# Designing an Antibody Fv against a DnaA N-Terminal Domain-Containing Protein

The target is the DnaA N-terminal domain-containing protein from Calidifontibacillus erzurumensis.

Target sequence: MEKTNAKKAGTCVLYSIQKGAIDSKELQQLWTKVQNHLENQLSKQSYETWVKPTELLEINHFKRETIIAVPNEFAQDWLQSRYTKIFKEALYNVTNCCFRVIFVERKEAES

Starting design, heavy chain then light chain, each numbered sequentially from its own first residue: VH: EVQLVQSGAEVKKPGESLKISCKGSGYTSTRDVTGWVRQMPGKGLEWMGIIYLGNGDARYSPSFQGQVTISADKSISTAYLQWSSLKASDTAMYYCAREEFGPPDQQFWGQGTLVTVSS VL: DIQMTQSPSSLSASVGDRVTITCRASQSIFDLLNWYQQKPGKAPKLLIYAAKKLASGVPSRFSGSGSGTDFTLTISSLQPEDFATYYCQQMFGLPPTFGQGTKVEVK

Backbone model:
Amino acid sequence: MEKTNAKKAGTCVLYSIQKGAIDSKELQQLWTKVQNHLENQLSKQSYETWVKPTELLEINHFKRETIIAVPNEFAQDWLQSRYTKIFKEALYNVTNCCFRVIFVERKEAES
Amino acid sequence: EVQLVQSGAEVKKPGESLKISCKGSGYTSTRDVTGWVRQMPGKGLEWMGIIYLGNGDARYSPSFQGQVTISADKSISTAYLQWSSLKASDTAMYYCAREEFGPPDQQFWGQGTLVTVSS
Amino acid sequence: DIQMTQSPSSLSASVGDRVTITCRASQSIFDLLNWYQQKPGKAPKLLIYAAKKLASGVPSRFSGSGSGTDFTLTISSLQPEDFATYYCQQMFGLPPTFGQGTKVEVK
């Protein structure tokens, strides 16, 4: 399936590139760009506490949603209450599209 | 009614330990963050740190990291601020404040605990 | 740390006056700014959150404006109970720092 770029008109418009999935390498590359953007806006302590531990689990272009793993429920509550806007703005700067951000607590791995 | 009630005023000597408390009643949630704020005599407000009552996770201002311990007992909706060895410069009013996560249109403050450290 | 600078440090005003207090952040904090009122011997009271939104039970004579780095608290018609010290606090970065305070005194 070929990727096509829609011409951006200065607003958040649909990408016509993928149906709801992106491979893990692309997810990691995208998330690194988003985290770098946020690092430039935050104090070292804020970045290391709230942003550095996050991981992009899913990006859905049709629903306009991102699912972001966070280390615990305190981080989930903090990010939802204070950082939703800056995560949305960082995603817009990297992707040229508006996404809802959904913070989920990371499941503990089985040993 | 919603209230945060702090433990009473303390008069201590340098080197002594101290643990003060902030207990919520009326309406409390384990999803709340309790913050501690210092106000030295005649001075402004200084943020010290916060604790999430749900899991006891505490975060500190760099100025207070290693100087105090913030802890909680969620079963009684209480947060604590603790010194292992008080200094005269710890003389201040200490407030707790609690906010609910979500739109932060409500915030509750304790009445303050005056800590006096002198020889 | 994000520095919060309030201006003026103090002011004298009469009942009925319009009072304006400013707060400047050393970097953008978006709209994540609170305003507090503190009376002698009392705990601070939240007046404004998210730069512009009135906290529960706060009279409508209080208003907030601004975004980014420059913020203003306005009291449209000062009442006797409004003589107090006012603080801003940024809620964006850790630590969430306060301004140094502005004392509003009777003229």
């Amino acid at each position: 399936m070929e990727k096509t770029n829609a011409k951006k008109a200065g607003t958040c418009v649909l990408y016509s590139i993928q149906k709801g999935a992106i491979d893990s390498k692309e997810l990691q590359q995208l998330w690194t760009k988003v985290q770098n953007h946020l690092e430039n806006q935050l104090s070292k302590q804020s970045y290391e506490t709230w942003v550095k531990p996050t991981e992009l689990l899913e990006i859905n272009h049709f629903k306009r949603e991102t699912i972001i793993a966070v280390p615990n429920e305190f981080a989930q509550d903090w990010l939802q209450s204070r950082y939703t806007k800056i995560f949305k703005e960082a995603l817009y700067n990297v992707t040229n599209c508006c996404f809802r951000v959904i913070f989920v607590e990371r499941k503990e791995a089985e040993s | 009614e919603v209230q945060l009630v702090q433990s009473g005023a303390e008069v201590k000597k340098p080197g002594e330990s101290l643990k003060i408390s902030c207990k919520g009643s009326g309406y409390t949630s384990t999803r709340d963050v309790t913050g501690w704020v210092r106000q030295m005599p005649g001075k402004g407000l200084e943020w010290m740190g916060i604790i999430y009552l749900g899991n006891g996770d505490a975060r500190y201002s760099p100025s207070f990291q290693g100087q105090v311990t913030i802890s909680a007992d969620k079963s009684i909706s209480t947060a604590y601020l603790q010194w292992s060895s008080l200094k005269a410069s710890d003389t201040a009013m200490y407030y707790c404040a609690r906010e609910e996560f979500g739109p932060p249109d409500q915030q509750f403050w304790g009445q303050g605990t005056l800590v006096t450290v002198s020889s | 740390d994000i520095q919060m600078t309030q201006s003026p440090s103090s002011l004298s005003a009469s009942v009925g006056d319009r009072v304006t207090i400013t707060c400047r952040a050393s970097q953008s904090i978006f709209d994540l700014l609170n305003w507090y009122q503190q009376k002698p011997g009392k705990a601070p009271k939240l007046l404004i959150y998210a730069a512009k939104k009135l906290a529960s039970g706060v009279p409508s004579r209080f208003s907030g404006s601004g975004s980014g780095t420059d913020f203003t608290l306005t009291i449209s018609s000062l009442q006797p109970e409004d003589f107090a010290t006012y603080y801003c606090q940024q809620m964006f970065g850790l630590p969430p720092t306060f301004g140094q305070g502005t004392k509003v005194e009777v003229k």

The structures and the changes in binding described here are all computed predictions; none has been measured.

1. Here's the takeaway for heavy-chain valine 33 to arginine with heavy-chain asparagine 55 to glutamine: binding is predicted to deteriorate sharply. The starting design stays the running best. Val33, in CDR-H1, only grazes target Phe74, and Asn55, in CDR-H2, has equally slight contact with target Asn72 and Phe74. The variant has no reliable modelled pose, so its new contacts are unknown. Arginine is larger than valine and charged, probably a poor match for an aromatic neighbor, but the two substitutions cannot be separated.

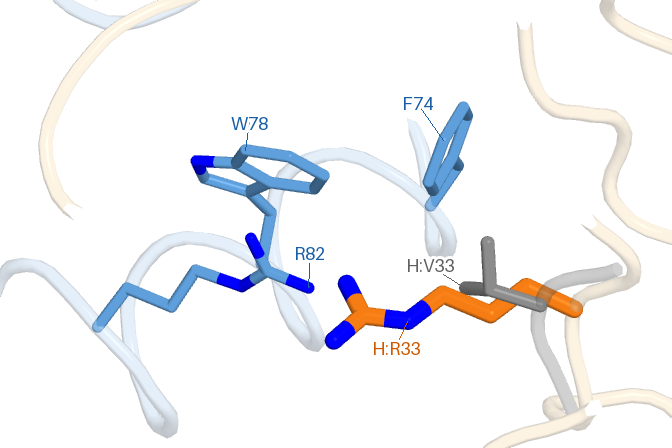
Heavy-chain valine 33 to arginine near target Phe74, Trp78 and Arg82, with the old side chain gray, the new one orange and the target's residues blue; the variant is laid onto the earlier design's pose. Dashes in these pictures mark polar contacts in a single prediction; the text counts only contacts that most of the models share.

2. Heavy-chain arginine 31 to glutamate, together with light-chain leucine 94 to valine, appears to impair predicted binding to the target severely. Neither is kept. In CDR-H1, Arg31 forms a salt bridge with target Asp77. In CDR-L3, the backbone of Leu94 hydrogen-bonds to target Ser43 and Ser46, while its side chain rests against target Gln45, Thr49 and Trp78. No trustworthy arrangement emerges for the variant. Glutamate would set a negative charge against Asp77, so repulsion is a plausible contributor; the share due to valine is unknown.

3. It seems that the variant with heavy-chain leucine 53 to phenylalanine and light-chain phenylalanine 92 to isoleucine is predicted to bind the target less strongly than the running best, which is therefore unchanged. Leu53, in CDR-H2, has no lasting contact with the target. Phe92, in CDR-L3, packs against target Leu42, Tyr83 and Ile86, and its backbone hydrogen-bonds to Tyr83. The variant's pose is too uncertain to read, so the contacts do not show which substitution does the harm.

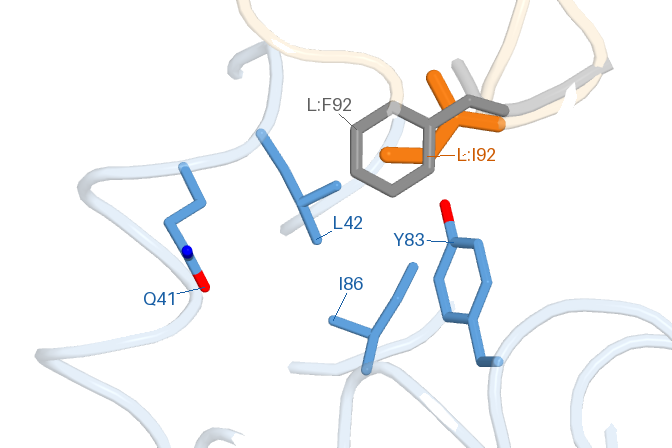
Light-chain phenylalanine 92 to isoleucine near target Gln41, Leu42, Tyr83 and Ile86.

4. Here's the takeaway for heavy-chain phenylalanine 101 to proline with light-chain phenylalanine 92 to isoleucine: binding is predicted to deteriorate by a wide margin. The running best is still the starting design. Phe101, in CDR-H3, packs against target Phe74, Asp77, Trp78 and Ser81; Phe92 has the contacts already described. Again, the modelled pose cannot be relied on. Proline is smaller and has no aromatic ring, so it probably cannot replace Phe101 among these residues, although the paired substitution may also matter.

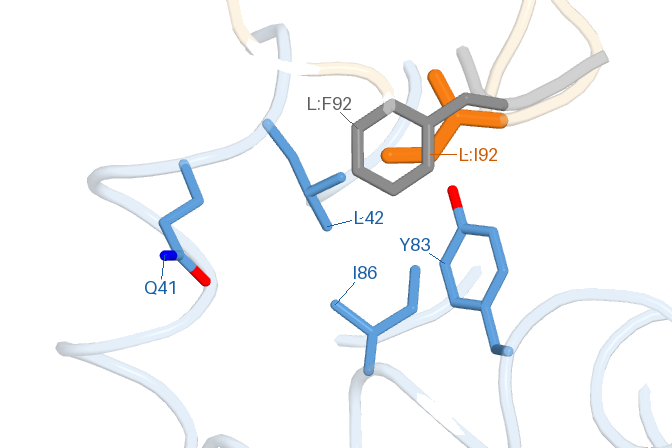
Light-chain phenylalanine 92 to isoleucine, from the design that also changes heavy-chain residue 101, near target Gln41, Leu42, Tyr83 and Ile86.

5. Heavy-chain glycine 102 to phenylalanine, together with light-chain proline 96 to leucine, appears to improve predicted binding to the target. Both are carried forward into a new running best. Gly102, in CDR-H3, has only marginal contact with target Ser81, whereas Phe102 packs against target Gln80 and Ser81. Pro96, in CDR-L3, has no steady partner, whereas Leu96 packs against target Trp78. Heavy-chain Ile50 loses its contact with target Phe74. The likely benefit is added side-chain surface at two sparsely used positions, but the pair is not separated.

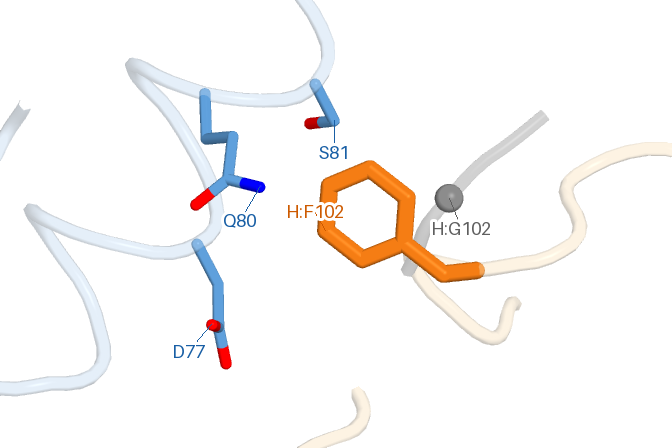
Heavy-chain glycine 102 to phenylalanine near target Asp77, Gln80 and Ser81.

6. It seems that the variant with light-chain methionine 91 to valine, glycine 93 to aspartate and leucine 94 to isoleucine is predicted to bind the target more strongly than the running best. All three, in CDR-L3, are carried forward. Val91 keeps the backbone hydrogen bond to target Arg82. Gly93 scarcely meets target Ser46 and Tyr83; Asp93 packs against target Leu42 and Ser43, and its side chain hydrogen-bonds to Ser43, including its backbone, and to Ser46. Ile94 keeps its backbone bonds to those serines and its packing on target Gln45 and Trp50, but loses Trp78. Elsewhere, heavy-chain Arg59 gains a hydrogen bond to target Thr49, and heavy-chain Phe102 reaches target Asp77. Aspartate's polarity plausibly suits the serines, though no substitution is tested alone.

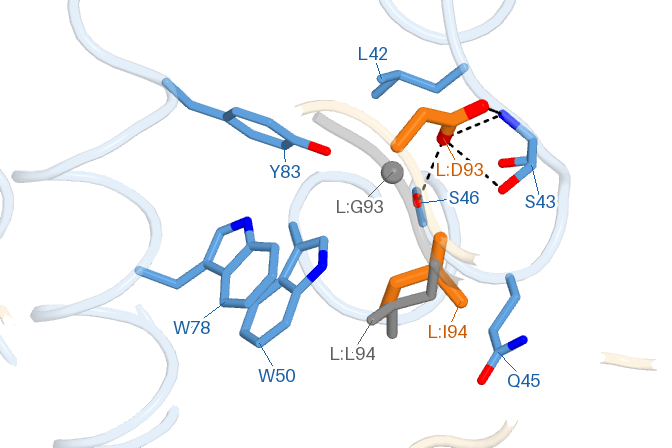
Light-chain glycine 93 to aspartate and leucine 94 to isoleucine near target Leu42, Ser43, Gln45, Ser46, Trp50, Trp78 and Tyr83.

7. Here's the takeaway for heavy-chain valine 33 to leucine and tyrosine 52 to leucine with light-chain leucine 32 to aspartate: binding is predicted to deteriorate greatly. None is kept. In the running best, Val33 packs against target Phe74. Tyr52, in CDR-H2, hydrogen-bonds to target Glu73 and Asp77 and packs against Glu73 and Phe74. Light-chain Leu32, in CDR-L1, lies against target Arg82. What replaces these contacts is unclear, as the variant's pose is unreliable. Leucine cannot hydrogen-bond through its side chain as tyrosine does, which may explain part of the loss.

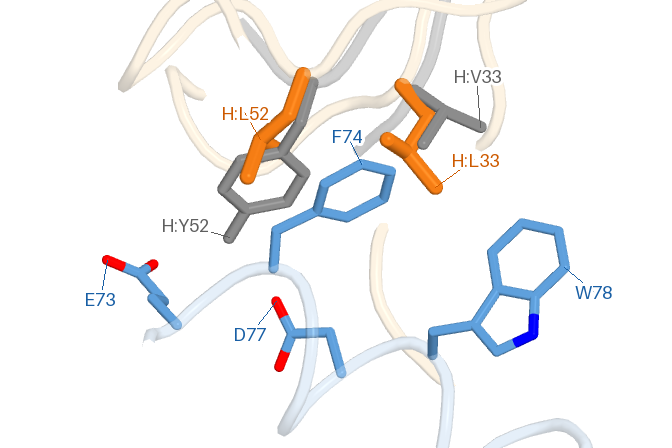
Heavy-chain valine 33 to leucine and tyrosine 52 to leucine near target Glu73, Phe74, Asp77 and Trp78, with the variant laid onto the earlier design's pose.

8. Heavy-chain phenylalanine 101 to serine, together with light-chain leucine 96 to tyrosine, appears to impair predicted binding to the target. The running best stands. Phe101 packs against target Phe74, Asp77, Trp78 and Ser81; Ser101 keeps no steady contact at all. Tyr96 still packs against target Trp78, as Leu96 does. Heavy-chain Tyr52 also loses its contacts with target Glu73. Serine is probably too small to fill phenylalanine's place, but a cost from Tyr96 cannot be excluded.

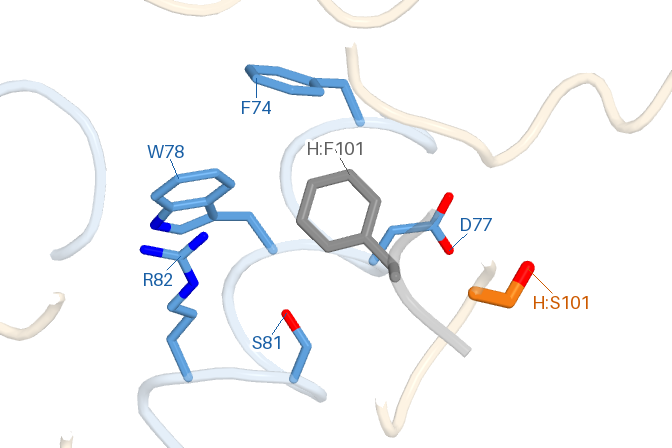
Heavy-chain phenylalanine 101 to serine near target Phe74, Asp77, Trp78, Ser81 and Arg82.

9. It seems that the variant with heavy-chain arginine 31 to tyrosine, heavy-chain valine 33 to asparagine and light-chain isoleucine 94 to valine is predicted to bind the target far less strongly than the running best. None is kept. Arg31 has its salt bridge with target Asp77, and Val33 packs against target Phe74. Ile94 packs against target Gln45 and Trp50 while its backbone bonds to Ser43 and Ser46. The model offers no dependable view of the replacements. Polar asparagine is plausibly a worse neighbor for Phe74 than valine, but three simultaneous changes leave the cause open.

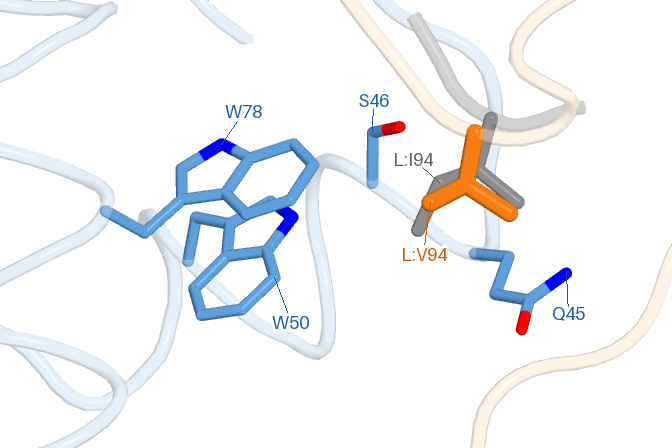
Light-chain isoleucine 94 to valine near target Gln45, Ser46, Trp50 and Trp78, with the variant laid onto the earlier design's pose.

10. Here's the takeaway for heavy-chain arginine 31 to tyrosine with heavy-chain aspartate 57 to methionine: binding is predicted to hold steady. The running best is retained without them. Tyr31 gives up the salt bridge with target Asp77 but hydrogen-bonds to it and packs against target Glu73, Phe74 and Asp77. In CDR-H2, Asp57 touches target Phe74; Met57 touches both Phe74 and Thr49. Heavy-chain Tyr52 gains target Asn72 but loses Glu73, and Ile50 loses Trp78. The gains and losses may simply offset one another.

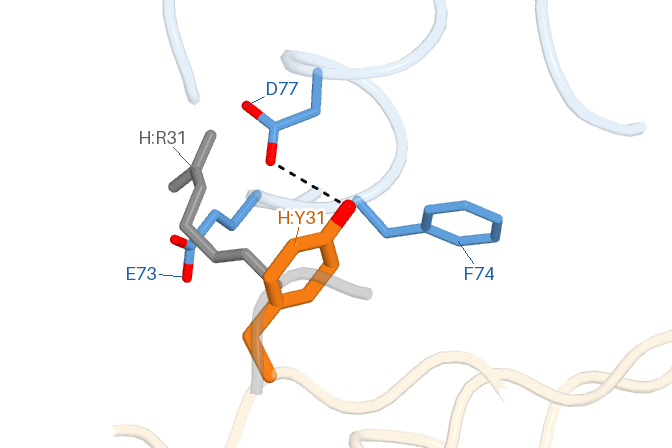
Heavy-chain arginine 31 to tyrosine near target Glu73, Phe74 and Asp77, with the old binder laid onto the new pose.

11. Heavy-chain arginine 59 to valine, together with light-chain phenylalanine 92 to isoleucine, appears to improve predicted binding to the target. Both are carried forward into a new running best. In CDR-H2, Arg59 hydrogen-bonds to and packs against target Thr49; Val59 instead packs against target Trp50 and Phe74. Ile92 keeps its backbone bond to target Tyr83 and its packing there, but gives up Leu42 and Ile86. Heavy-chain Ile50 regains Phe74 and Pro62 gains Gln45, while Tyr60 loses its backbone bond to Gln45. Nonpolar valine probably suits the aromatic pair, but the credit cannot be assigned to either substitution alone.

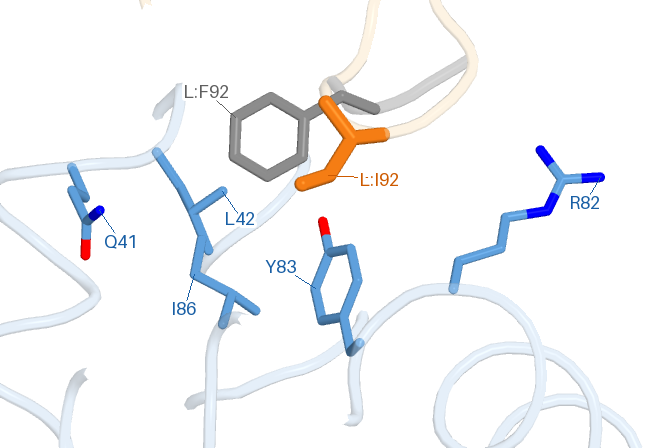
Light-chain phenylalanine 92 to isoleucine near target Gln41, Leu42, Arg82, Tyr83 and Ile86.

12. It seems that the variant with heavy-chain tyrosine 52 to phenylalanine, heavy-chain phenylalanine 102 to isoleucine and light-chain isoleucine 94 to methionine is predicted to bind the target less strongly than the running best, which stays in place. Phe52 packs against target Trp50 and Phe74 but loses Tyr52's hydrogen bond to Glu73, plausibly because it lacks the hydroxyl. Ile102 holds none of Phe102's contacts with target Asp77, Gln80 and Ser81. Met94 keeps the backbone bonds and touches more residues, adding Ser46, Thr49 and Trp78. Heavy-chain Val33, Ile50 and Asp57 all lose Phe74, while Val59 gains Gln45. More contact at one position does not rescue the whole.

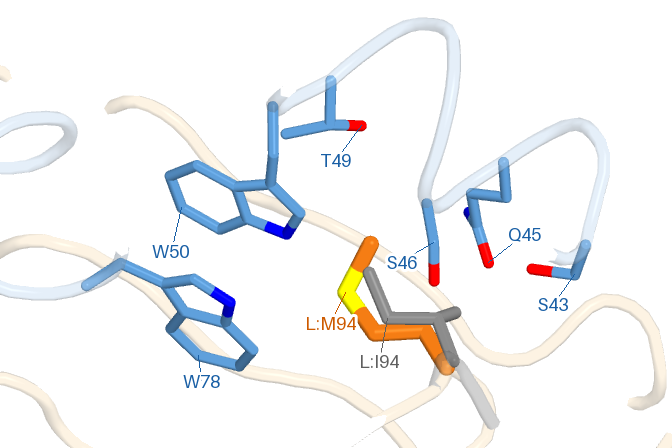
Light-chain isoleucine 94 to methionine near target Ser43, Gln45, Ser46, Thr49, Trp50 and Trp78.

13. Here's the takeaway for heavy-chain phenylalanine 102 to tyrosine with light-chain phenylalanine 30 to arginine and isoleucine 92 to valine: binding is predicted to deteriorate. None is kept. Tyr102 gains hydrogen bonds to target Asp77 and Gln80 but loses Ser81. In CDR-L1, Phe30 packs against target Lys85, Ile86 and Glu89; Arg30 keeps the first two and forms a salt bridge with Glu89. Val92 reproduces Ile92's contacts. Light-chain Asp31 loses its salt bridge with Lys85, and heavy-chain Phe101 loses Ser81. A positive charge beside Lys85 may be costly, though the partners could contribute.

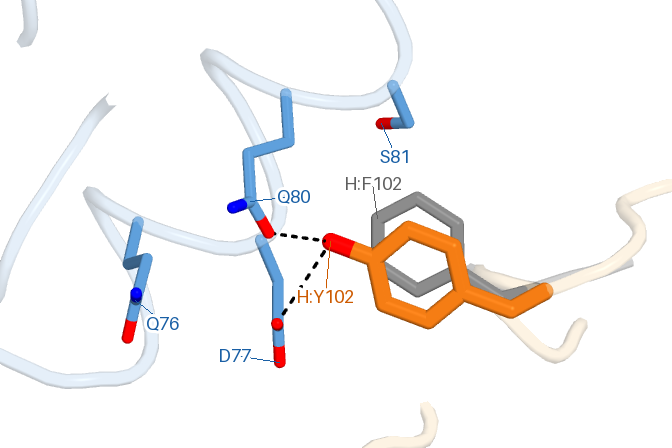
Heavy-chain phenylalanine 102 to tyrosine near target Gln76, Asp77, Gln80 and Ser81.

14. Light-chain phenylalanine 30 to tryptophan, together with light-chain leucine 96 to phenylalanine, appears to impair predicted binding to the target. The running best is unchanged. Trp30 still packs against target Lys85 and Ile86 but loses Glu89. Phe96 keeps the contact with target Trp78. Nearby, light-chain Ile92 loses its packing on Tyr83, and Ile94 loses Trp50. Both new side chains are larger, so crowding is a possible cause, but the contacts do not establish it.

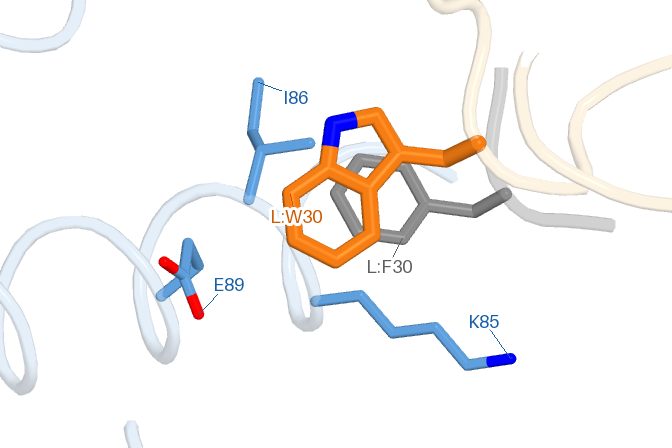
Light-chain phenylalanine 30 to tryptophan near target Lys85, Ile86 and Glu89.

15. It seems that the variant with heavy-chain phenylalanine 101 to leucine and light-chain aspartate 93 to serine is predicted to bind the target less strongly than the running best, so neither is kept. Leu101 still packs against target Phe74, Asp77 and Trp78, and its backbone bonds to Ser81. Ser93 keeps only the side-chain hydrogen bond to the backbone of target Ser43. Heavy-chain Tyr60 regains its backbone bond to Gln45; light-chain Ile92 trades Tyr83 for Leu42, and Phe30 loses Lys85. Serine's shorter side chain probably reaches less than aspartate's, while the part played by Leu101 is unresolved.

16. Here's the takeaway for heavy-chain phenylalanine 102 to tyrosine with light-chain phenylalanine 30 to lysine: binding is predicted to deteriorate. The running best remains. Tyr102 hydrogen-bonds to target Asp77 and still packs against Asp77 and Gln80, but not Ser81. Lys30 forms a salt bridge with target Glu89 and touches Ile86, losing Lys85. Heavy-chain Phe101 also loses Trp78 and Ser81. The new polar contacts probably do not repay the lost packing, whichever substitution is responsible.

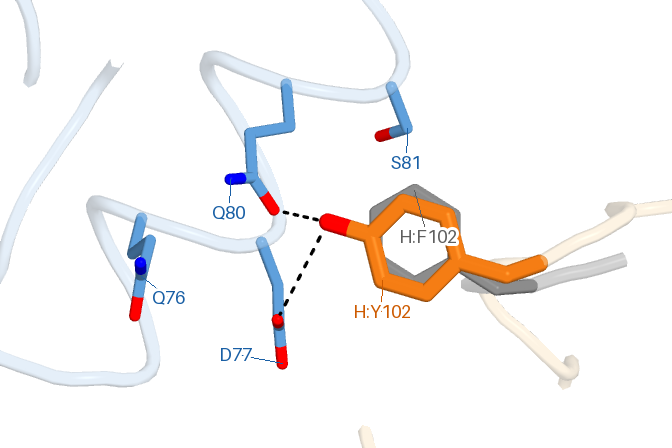
Heavy-chain phenylalanine 102 to tyrosine, from the design that also introduces light-chain Lys30, near target Gln76, Asp77, Gln80 and Ser81.

17. Light-chain leucine 32 to glutamine, aspartate 93 to arginine and isoleucine 94 to glutamine together appear to impair predicted binding to the target drastically. None is kept. The modelled binder moves to a different pose. Gln32 packs against target Ile102 and hydrogen-bonds to the backbone of Phe103; Arg93 forms a salt bridge with target Glu58; Gln94 bonds to and packs against target Lys63 and Glu65. The contacts of Leu32, Asp93 and Ile94 in the running best are all gone. Replacing two nonpolar side chains with polar ones, and a negative charge with a positive one, plausibly undermines the original site.

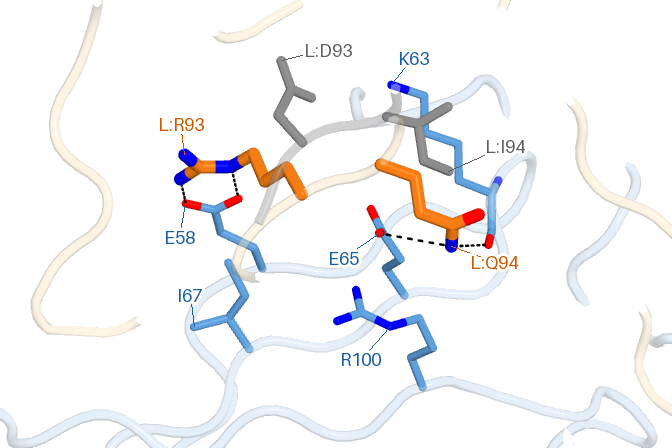
Light-chain aspartate 93 to arginine and isoleucine 94 to glutamine near target Glu58, Lys63, Glu65, Ile67 and Arg100, with the old binder laid onto the new pose.

18. It seems that the variant with heavy-chain glutamate 99 to aspartate, heavy-chain phenylalanine 102 to leucine and light-chain isoleucine 92 to serine is predicted to bind the target much less strongly than the running best. None is kept. In CDR-H3, Glu99 forms a salt bridge with target Arg82; Asp99 makes no steady contact, perhaps because its side chain is shorter. Leu102 likewise loses all of Phe102's contacts. Ser92 keeps the backbone bond to target Tyr83 but not the packing, and heavy-chain Phe101 loses Ser81. The three losses cannot be weighed separately.

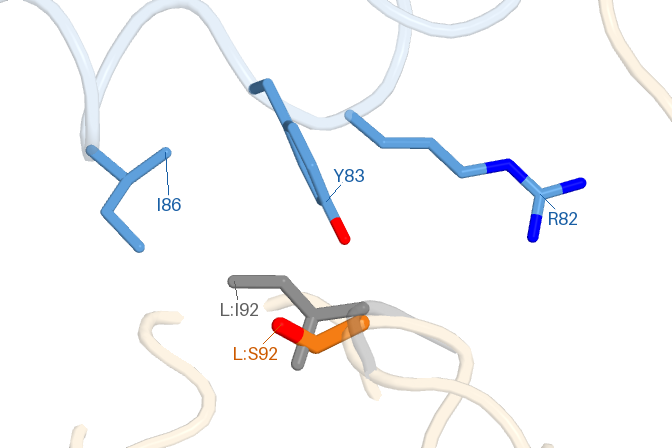
Light-chain isoleucine 92 to serine near target Arg82, Tyr83 and Ile86.

The overall best is the eleventh design, predicted to bind far more strongly than the starting design, with a confidently modelled interface. It carries heavy-chain Val59 and Phe102 and light-chain Val91, Ile92, Asp93, Ile94 and Leu96.

Final design, heavy chain then light chain: VH: EVQLVQSGAEVKKPGESLKISCKGSGYTSTRDVTGWVRQMPGKGLEWMGIIYLGNGDAVYSPSFQGQVTISADKSISTAYLQWSSLKASDTAMYYCAREEFFPPDQQFWGQGTLVTVSS VL: DIQMTQSPSSLSASVGDRVTITCRASQSIFDLLNWYQQKPGKAPKLLIYAAKKLASGVPSRFSGSGSGTDFTLTISSLQPEDFATYYCQQVIDIPLTFGQGTKVEVK

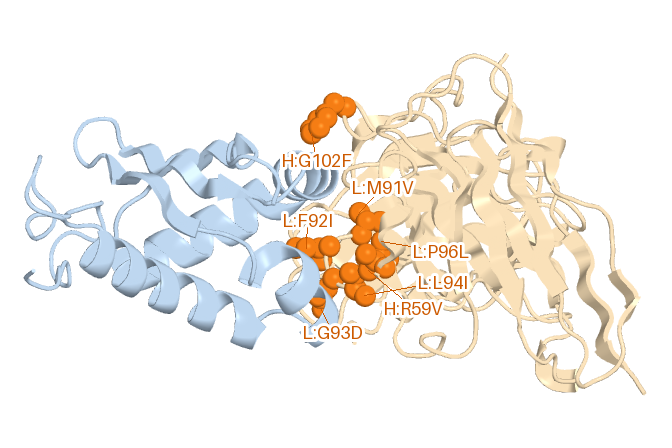
The whole final complex, with the target pale blue, the binder pale orange and the side chains that differ from the start shown as orange spheres.

## What this target wants from a binder

The predictions favor a nonpolar, partly aromatic heavy-chain surface against target Phe74, Trp78 and their neighbors. Phenylalanine is the preferred choice at heavy-chain 101: proline, serine and leucine all appear in weaker designs. Phenylalanine is also favored at 102, where tyrosine, isoleucine and leucine fare worse in combination. Valine suits position 33, where arginine, leucine and asparagine accompany large losses, and valine at 59 belongs to an improving pair.

Charge and hydrogen bonding matter around that surface. The predictions favor tyrosine at heavy-chain 52, glutamate at 99 to meet target Arg82, and arginine at 31 to meet Asp77. Tyrosine at 31 is tolerated in one pair; glutamate there is best avoided.

On the light chain, they favor phenylalanine at 30 over arginine, lysine or tryptophan, and leucine at 32 over aspartate or glutamine. Aspartate at 93 suits target Ser43 and Ser46 better than serine or arginine appears to. Isoleucine at 94 is preferred to valine, methionine or glutamine, and isoleucine at 92 to valine or serine, although isoleucine 92 also appears in two early designs that fare worse. Backbone hydrogen bonds from 91, 92 and 94 should be preserved. Leucine at 96 is favored over tyrosine or phenylalanine, even though all three touch Trp78.

Nearly every lesson comes from substitutions made together, so each is a preference to test singly. The broader caution is that a new hydrogen bond or salt bridge does not guarantee stronger predicted binding when packing is lost elsewhere.